# Tuning an antibody Fv against the Emalynvirus tail terminator

The target is the tail terminator from Emalynvirus: MIGLLRELNPGLSVSQDRPKSRPQSFIVVDLVGGSEDVTGTLTEPVFAIQCYATNTGDAESLCGLVLAQCKSSQFTLHGDVQFRGWRTESIPYPFPDPLVADRRRWQFTGAFGISNRKKG

The starting Fv, numbered sequentially along each chain: VH: QVQLVQSGAEVKKPGSSVKVSCKASGGTISNYYISWVRQAPGQGLEWMGGIIPSGDYENYAQKFQGRVTITADESTSTAYMELSSLRSEDTAVYYCARGRRGSITLRFWGQGTLVTVSS VL: DIQMTQSPSSLSASVGDRVTITCRASQSIESSLNWYQQKPGKAPKLLIYAASRLQSGVPSRFSGSGSGTDFTLTISSLQPEDFATYYCQQIYGLSFTFGQGTKVEIK

In silico complex, binder last:
């Protein structure tokens, strides 16, 4: 997920944790669940995508763009990861971060079917 | 191999509307960010807005909000930009452009469409 | 909106010269900056993306640098086909503004 979003938004901060030096806009990707195959490999991860900006309109717009990018990346290969179908679990909604008072945060959630292309 | 082919030049009167088309040859537009950029004679580039058809996403420059509508017909691989309430300062070459799948970096550009607004 | 200011507005140079064009953002845009070349009567052509990444098929004499607010496009040895207008564009603020352009002319 992070690698895909970095490729689609070159130069934008996309990470698992909030950046130490917070830019005005950035994306945090949380793994919030998913399903495994019989080998214990996570095959349908569920992500929470958190879009931060200095105002609510920009945070909402960033979430809208990134959700559209998830939808448009169905059935593509990125690195060794084959992306399959996308399922939106929740559309973007305002989700304030109490630890980051100087930013607005919007969140959406969804699941991506994945498989590793190469074993060996 | 992607080519963006735009509709021909138009002459319009003030107060009217223009709808410029942008057809992707040899491909689809569904999963791409299609952007519209204009350039008045002797002036710089001005971003107007864009669309990702499959993602139900559109964005617009604030300057054009309420006057510009960007749409797409996925079955014909054609994007459209309609600018209403035309003024003489809307005289420009209008470009469509797109990137790679889902990318907002504009790698492929149409040939441009001259729209002239005169009384 | 994020304003992009290019400098200089125009310059005159000879074939073989090293040319430097700057672009300043009104706020930090990290590395979310593109550079385009445009010749008269033609559509713009992408040269550099992510401030420093060279687009496929672009000659290696073109290079980009910078992050935050200050960015530079460099042509190490100017060629006859490089006389054109150059634009920076930010894609950080989702309003995708361009700089006003820098015209590079034959001396």
């Amino acid at each position: 997920m992070i690698g895909l979003l970095r490729e689609l938004n070159p130069g934008l901060s996309v990470s698992q944790d909030r950046p130490k030096s917070r830019p005005q806009s950035f994306i945090v990707v949380d793994l919030v669940g998913g399903s495994e195959d019989v080998t214990g490999t996570l095959t349908e991860p569920v992500f929470a995508i958190q879009c931060y900006a200095t105002n609510t309109g920009d945070a909402e717009s960033l979430c809208g763009l990134v959700l559209a990018q998830c939808k448009s990346s169905q059935f593509t290969l990125h690195g060794d990861v084959q992306f399959r179908g996308w399922r939106t679990e929740s559309i973007p909604y305002p989700f304030p971060d109490p630890l980051v008072a100087d930013r607005r945060r919007w969140q959406f959630t969804g699941a991506f079917g994945i498989s590793n292309r190469k074993k060996g | 191999q992607v080519q963006l082919v735009q509709s021909g030049a138009e002459v319009k009167k003030p107060g009217s509307s223009v709808k410029v088309s942008c057809k992707a040859s040899g491909g689809t537009i569904s999963n791409y960010y299609i952007s519209w950029v204009r350039q008045a004679p002797g002036q710089g580039l001005e971003w107007m807005g864009g669309i990702i058809p499959s993602g139900d996403y559109e964005n617009y420059a604030q300057k054009f909000q309420g006057r510009v509508t960007i749409t797409a017909d996925e079955s014909t691989s054609t994007a459209y930009m309609e600018l209403s309430s035309l003024r003489s300062e809307d005289t420009a070459v209008y470009y469509c452009a797109r990137g790679r799948r889902g990318s907002i970096t504009l790698r492929f550009w149409g040939q441009g469409t001259l729209v002239t607004v005169s009384s | 909106d994020i304003q992009m200011t290019q400098s200089p507005s125009s310059l005159s140079a000879s074939v073989g010269d090293r040319v430097t064009i700057t672009c300043r953002a009104s706020q930090s845009i990290e590395s979310s900056l593109n550079w385009y070349q445009q010749k008269p009567g033609k559509a713009p052509k992408l040269l550099i993306y992510a401030a420093s990444r060279l687009q496929s098929g672009v000659p290696s004499r073109f290079s980009g640098s910078g992050s935050g607010t200050d960015f530079t496009l460099t042509i190490s040895s100017l060629q006859p086909e490089d006389f054109a207008t150059y634009y920076c564009q930010q894609i950080y603020g989702l309003s995708f503004t361009f700089g006003q352009g820098t015209k590079v002319e034959i001396k």

Every structure and binding outcome described here was computed, not measured.

## CDR-H2 and the target helix

The first variant, heavy Y57W, left predicted affinity about the same. In CDR-H2, Y57 lay against G64, L65 and A68 on a target helix, and tryptophan covered the same residues. Glycine and alanine leave a shallow surface that probably accommodates either flat ring. Heavy S103 and I104 picked up contacts with target L8, to no clear benefit, so the starting design remained the baseline.

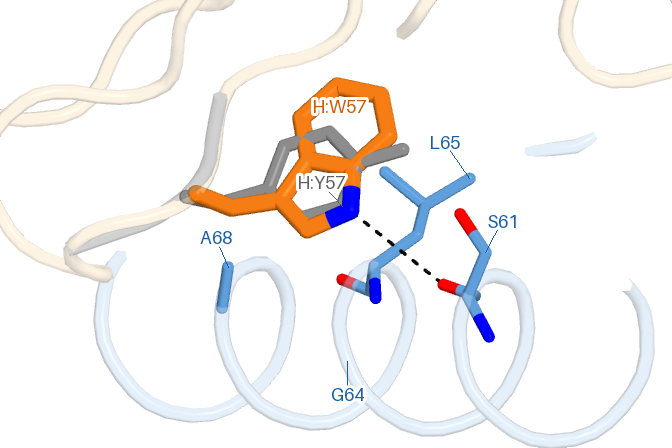
Heavy Y57W beside S61, G64, L65 and A68, with the old side chain in gray, the new one in orange and target residues in blue. In every panel, a dashed line is a polar contact in that particular model; the description keeps to bonds found in a majority of the models.

With heavy S54G + heavy G102S + light S32M, predicted binding was far weaker. Heavy S54 had only grazed target K71 and S72, but the backbone of heavy G102 had hydrogen-bonded to Q69, and light S32 to the backbone of P10 and G11. The variant could not be placed reliably on the target, leaving no new contacts to inspect. A side chain at 102 or a bulky methionine at 32 may have crowded a close approach, though neither was tested alone.

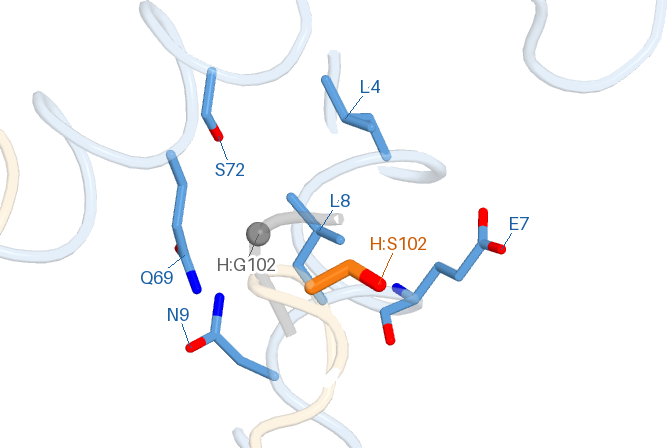
Heavy G102S, overlaid on the baseline pose, near target L4, E7, L8, N9, Q69 and S72.

Heavy G55F + heavy G102N + light L94H was also computed to be strongly unfavorable. Heavy G55 had sat at the edge of target A68 and K71, while light L94 had rested against S61 and L62. Again the binding position became uncertain. Glycines permit tight turns and close backbone contact, so replacing two could have distorted the loops, but putting a polar ring in place of leucine is another possible cause.

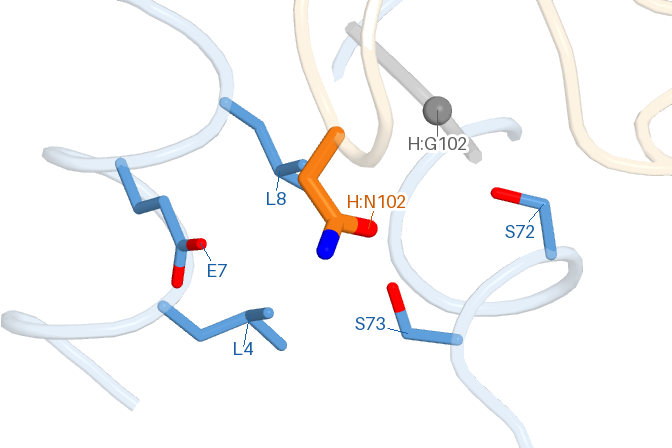
Heavy G102N, overlaid on the baseline pose, near target L4, E7, L8, S72 and S73.

## Light S32 and the nonpolar contacts

Light S32A made no real difference to predicted affinity and was not kept. The CDR-L1 serine had hydrogen-bonded to the backbone of target P10 and G11. Alanine, lacking a hydroxyl, simply nestled against G11. Meanwhile light S31 formed a backbone hydrogen bond with G11, and heavy S103 and I104 engaged L8. These gains may have offset the loss, and the hydroxyl itself appeared dispensable.

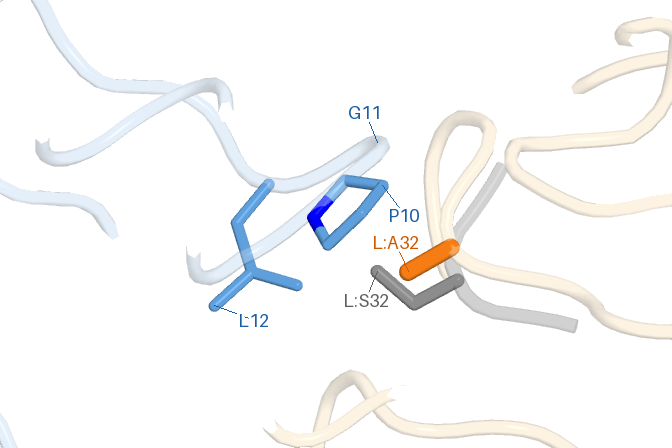
Light S32A next to target P10, G11 and L12.

Predicted affinity decreased sharply with heavy I52T + heavy Y57L + light L94E. All three original residues had touched the target helix: heavy I52 at A68, heavy Y57 from G64 to A68, and light L94 at S61 and L62. No dependable complex emerged. Shrinking two side chains while placing a charge beside a target leucine plausibly undermined the nonpolar contact, although the effects cannot be separated.

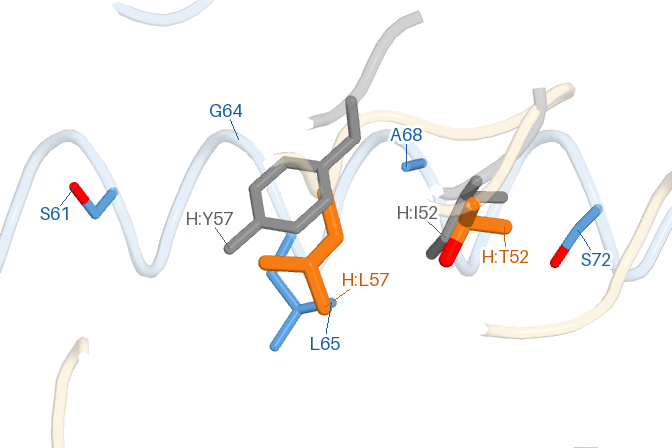
Heavy Y57L and I52T, overlaid on the baseline pose, with target S61, G64, L65, A68 and S72.

For heavy Y57V + heavy I104E + light L94H, predicted binding was likewise much weaker. Heavy I104, in CDR-H3, had shared target L65 with heavy Y57. This variant also lacked a trustworthy docking position. Valine offers much less surface than tyrosine, and glutamate is costly to bury against leucine, so L65 may have lost both partners just as light 94 turned polar.

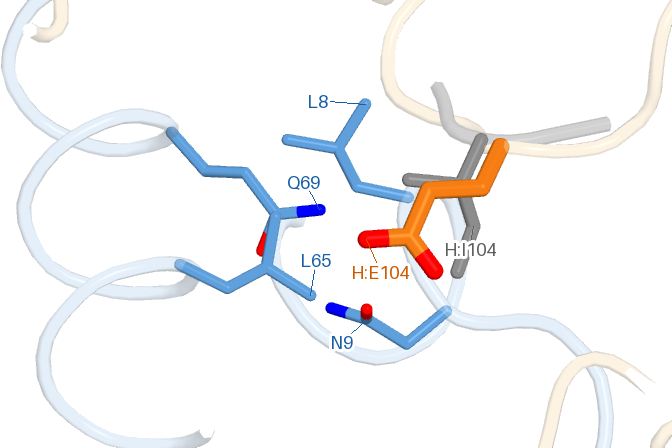
Heavy I104E, overlaid on the baseline pose, near target L8, N9, L65 and Q69.

Heavy I52M increased predicted affinity and became the baseline. Isoleucine had contacted target A68, whereas methionine reached both A68 and Q69. Its longer, unbranched side chain probably followed the helix surface better while remaining nonpolar. The improvement came even though light S32 lost its hydrogen bond to the G11 backbone.

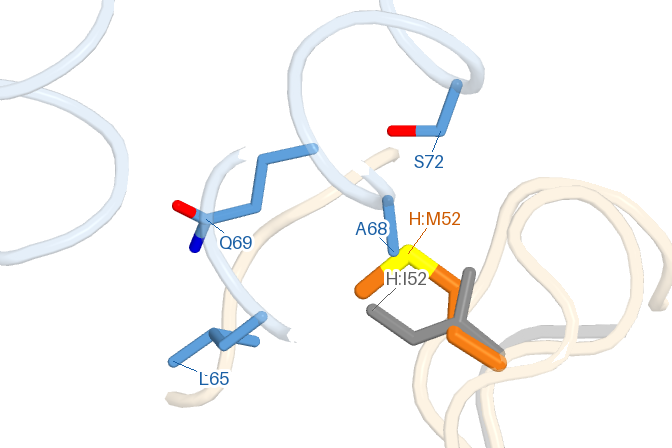
Heavy I52M against target L65, A68, Q69 and S72.

## Around CDR-H3 and CDR-L1

On the new baseline, heavy G55I + heavy R101K + light L94S lowered predicted affinity greatly. Heavy R101 had hydrogen-bonded to the backbone of target S72 and Q74 and leaned on S72 and T76. The variant's placement was too uncertain to assign contacts. Lysine keeps the charge but lacks arginine's broad array of hydrogen-bond donors, which may matter here. However, heavy G55 and light L94 were replaced as well, and either could have been responsible.

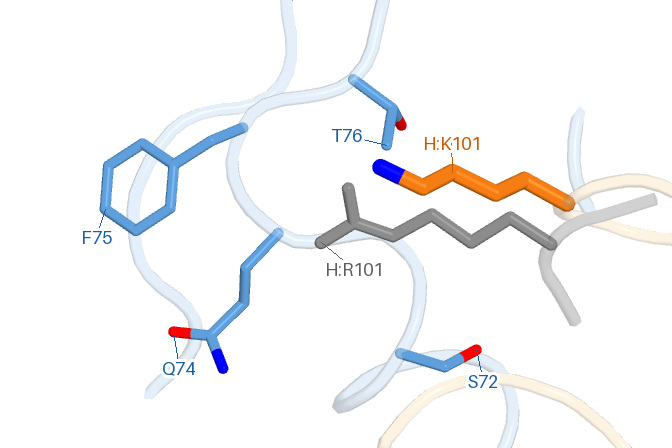
Heavy R101K, overlaid on the baseline pose, beside target S72, Q74, F75 and T76.

Light E30R was computed to be roughly neutral and was set aside. Glutamate had hydrogen-bonded to the backbone of target S13 and touched P23. Arginine bonded to the G11 backbone instead and lay along G11, S13 and P23. Elsewhere, light A50 lost contact with P10, and light Y92 lost its bond to the Q24 backbone. Tolerance of a charge reversal suggests that these uncharged target residues did not require an acid.

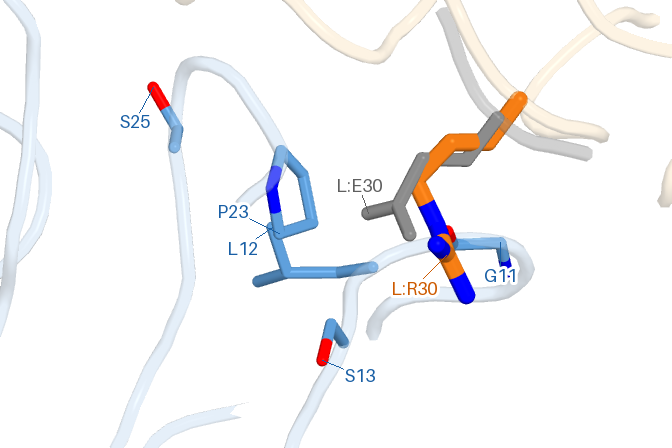
Light E30R among target G11, L12, S13, P23 and S25.

Predicted binding held steady with heavy N31P, so the baseline stood. In CDR-H1, asparagine and proline both rested against target S72. That contact apparently needed neither the amide group nor a flexible backbone.

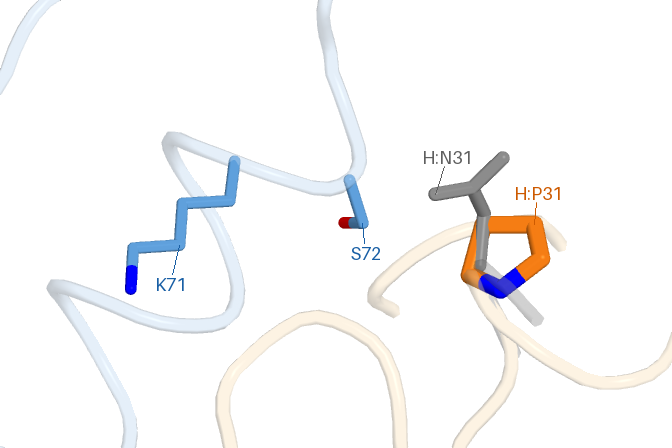
Heavy N31P beside target K71 and S72.

Heavy I104T also left predicted affinity essentially unchanged and was not adopted. Threonine, branched like isoleucine but smaller and more polar, still met target L65. Heavy R100 gained a salt bridge with E7 and light S32 recovered its bond to G11, while heavy M52 lost contact with Q69. These shifts may have balanced out.

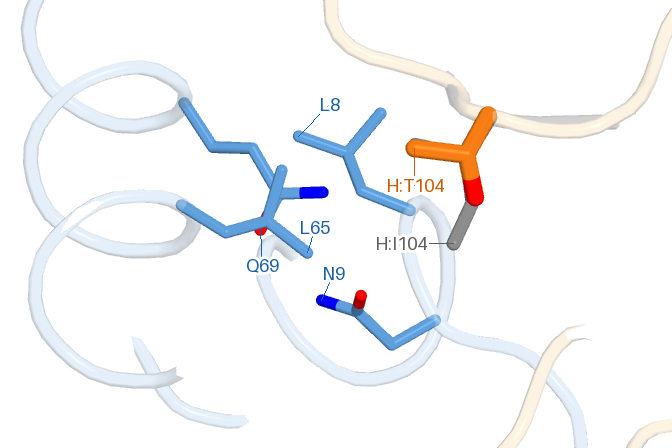
Heavy I104T near target L8, N9, L65 and Q69.

With light E30V, predicted binding was weaker, and the substitution was dropped. Valine could not make glutamate's hydrogen bond to target S13 and only brushed G11 and P23. Since arginine had been tolerated, the likely problem was a side chain too short and nonpolar to engage these loops.

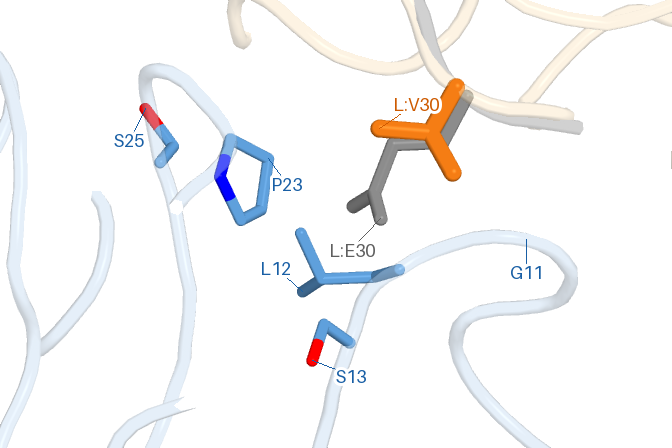
Light E30V facing target G11, L12, S13, P23 and S25.

Heavy E58T + heavy S103G + light E30Q produced no appreciable change in predicted affinity, leaving the baseline in place. Heavy 58 had no persistent target contact before or after, and heavy 103 skimmed L8 in both forms. Light Q30 lost the S13 hydrogen bond but stayed against P23, and heavy S54 gained a bond to S72. Glutamate, arginine and glutamine all reached P23 well, hinting that length mattered more than the S13 bond, though the accompanying substitutions blur the comparison.

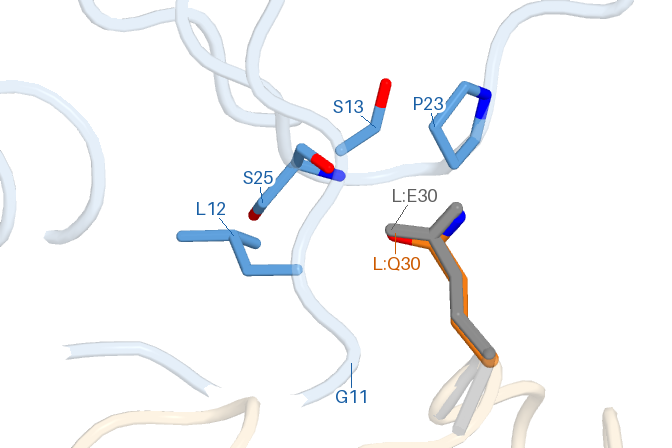
Light E30Q with target G11, L12, S13, P23 and S25.

## The heavy-chain loops along the helices

Heavy Y57W, now in the presence of heavy M52, raised predicted affinity and was carried forward. In this baseline, tyrosine had hydrogen-bonded to target S61 and covered G64, L65 and A68. Tryptophan gave up A68 but kept G64 and L65, and bonded to both the side chain and the backbone of S61. Heavy S54 gained a bond to the A68 backbone and contact with S72, and light S32 regained its bond to G11. The same substitution had been neutral alongside I52, so methionine may have helped the larger ring settle differently.

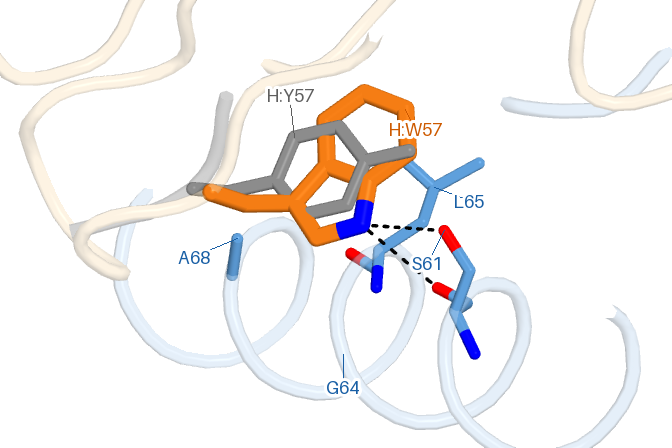
Heavy Y57W against target S61, G64, L65 and A68.

Predicted binding was stronger with heavy S54A + heavy S103R + light Y49H, and all three were kept. Heavy A54 lost serine's bond to the target A68 backbone but stayed against S72. Heavy S103 had scarcely reached L8, whereas arginine lay along E7 and L8, hydrogen-bonded to the E7 backbone and formed a salt bridge with its side chain. In the light framework, H49 retained only a faint trace of tyrosine's contact with P10. Pairing a long, positive side chain with an acidic target residue is the most plausible source of the gain, but no variant isolated it.

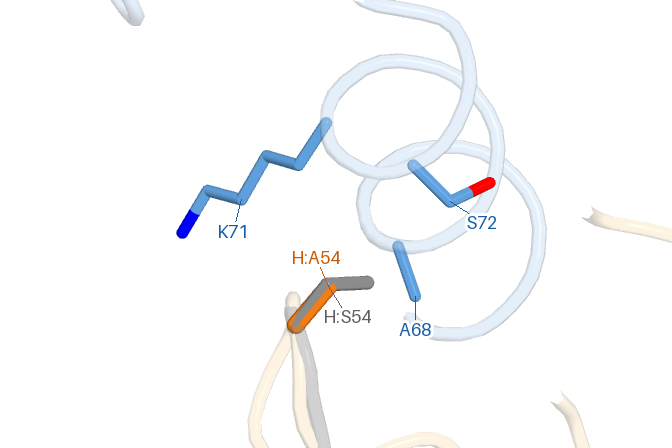
Heavy S54A beside target A68, K71 and S72.

## The whole interface

The best design combined heavy I52M + S54A + Y57W + S103R with light Y49H. Its predicted affinity was much higher than that of the start, and its interface was modelled with confidence.

Its sequence: VH: QVQLVQSGAEVKKPGSSVKVSCKASGGTISNYYISWVRQAPGQGLEWMGGIMPAGDWENYAQKFQGRVTITADESTSTAYMELSSLRSEDTAVYYCARGRRGRITLRFWGQGTLVTVSS VL: DIQMTQSPSSLSASVGDRVTITCRASQSIESSLNWYQQKPGKAPKLLIHAASRLQSGVPSRFSGSGSGTDFTLTISSLQPEDFATYYCQQIYGLSFTFGQGTKVEIK

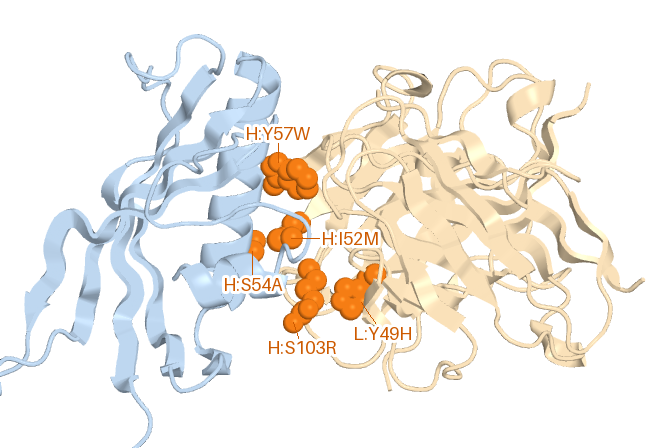
The final complex, with the target in pale blue, the binder in pale orange and side chains that differ from the start as orange spheres.

## What the target wants from a binder

The predictions favored broad coverage of the target helix from S61 to S72. The clearest preferences were a long, flexible nonpolar residue at heavy 52 and, alongside it, a tryptophan at heavy 57 that could also hydrogen-bond to S61. Isoleucine or threonine at heavy 104 served against L65. The best model used arginine at heavy 101 to grip the S72 and Q74 backbone and at heavy 103 to pair with E7, though neither was varied alone.

On the light chain, the predictions favored a long polar residue at 30, of either charge, reaching target P23. Serine or alanine at 32 fitted beside G11. Light Y92, which covered L12 and bonded to the Q24 and S25 backbone, was never varied.

The clearest substitution to avoid was valine at light 30. Large predicted losses also accompanied every variant that replaced heavy G55 or G102, put an aliphatic residue at heavy 57, or made light L94 polar, as well as those with heavy E104 or light M32. Those changes always came in combinations, so they mark risks without identifying a single cause.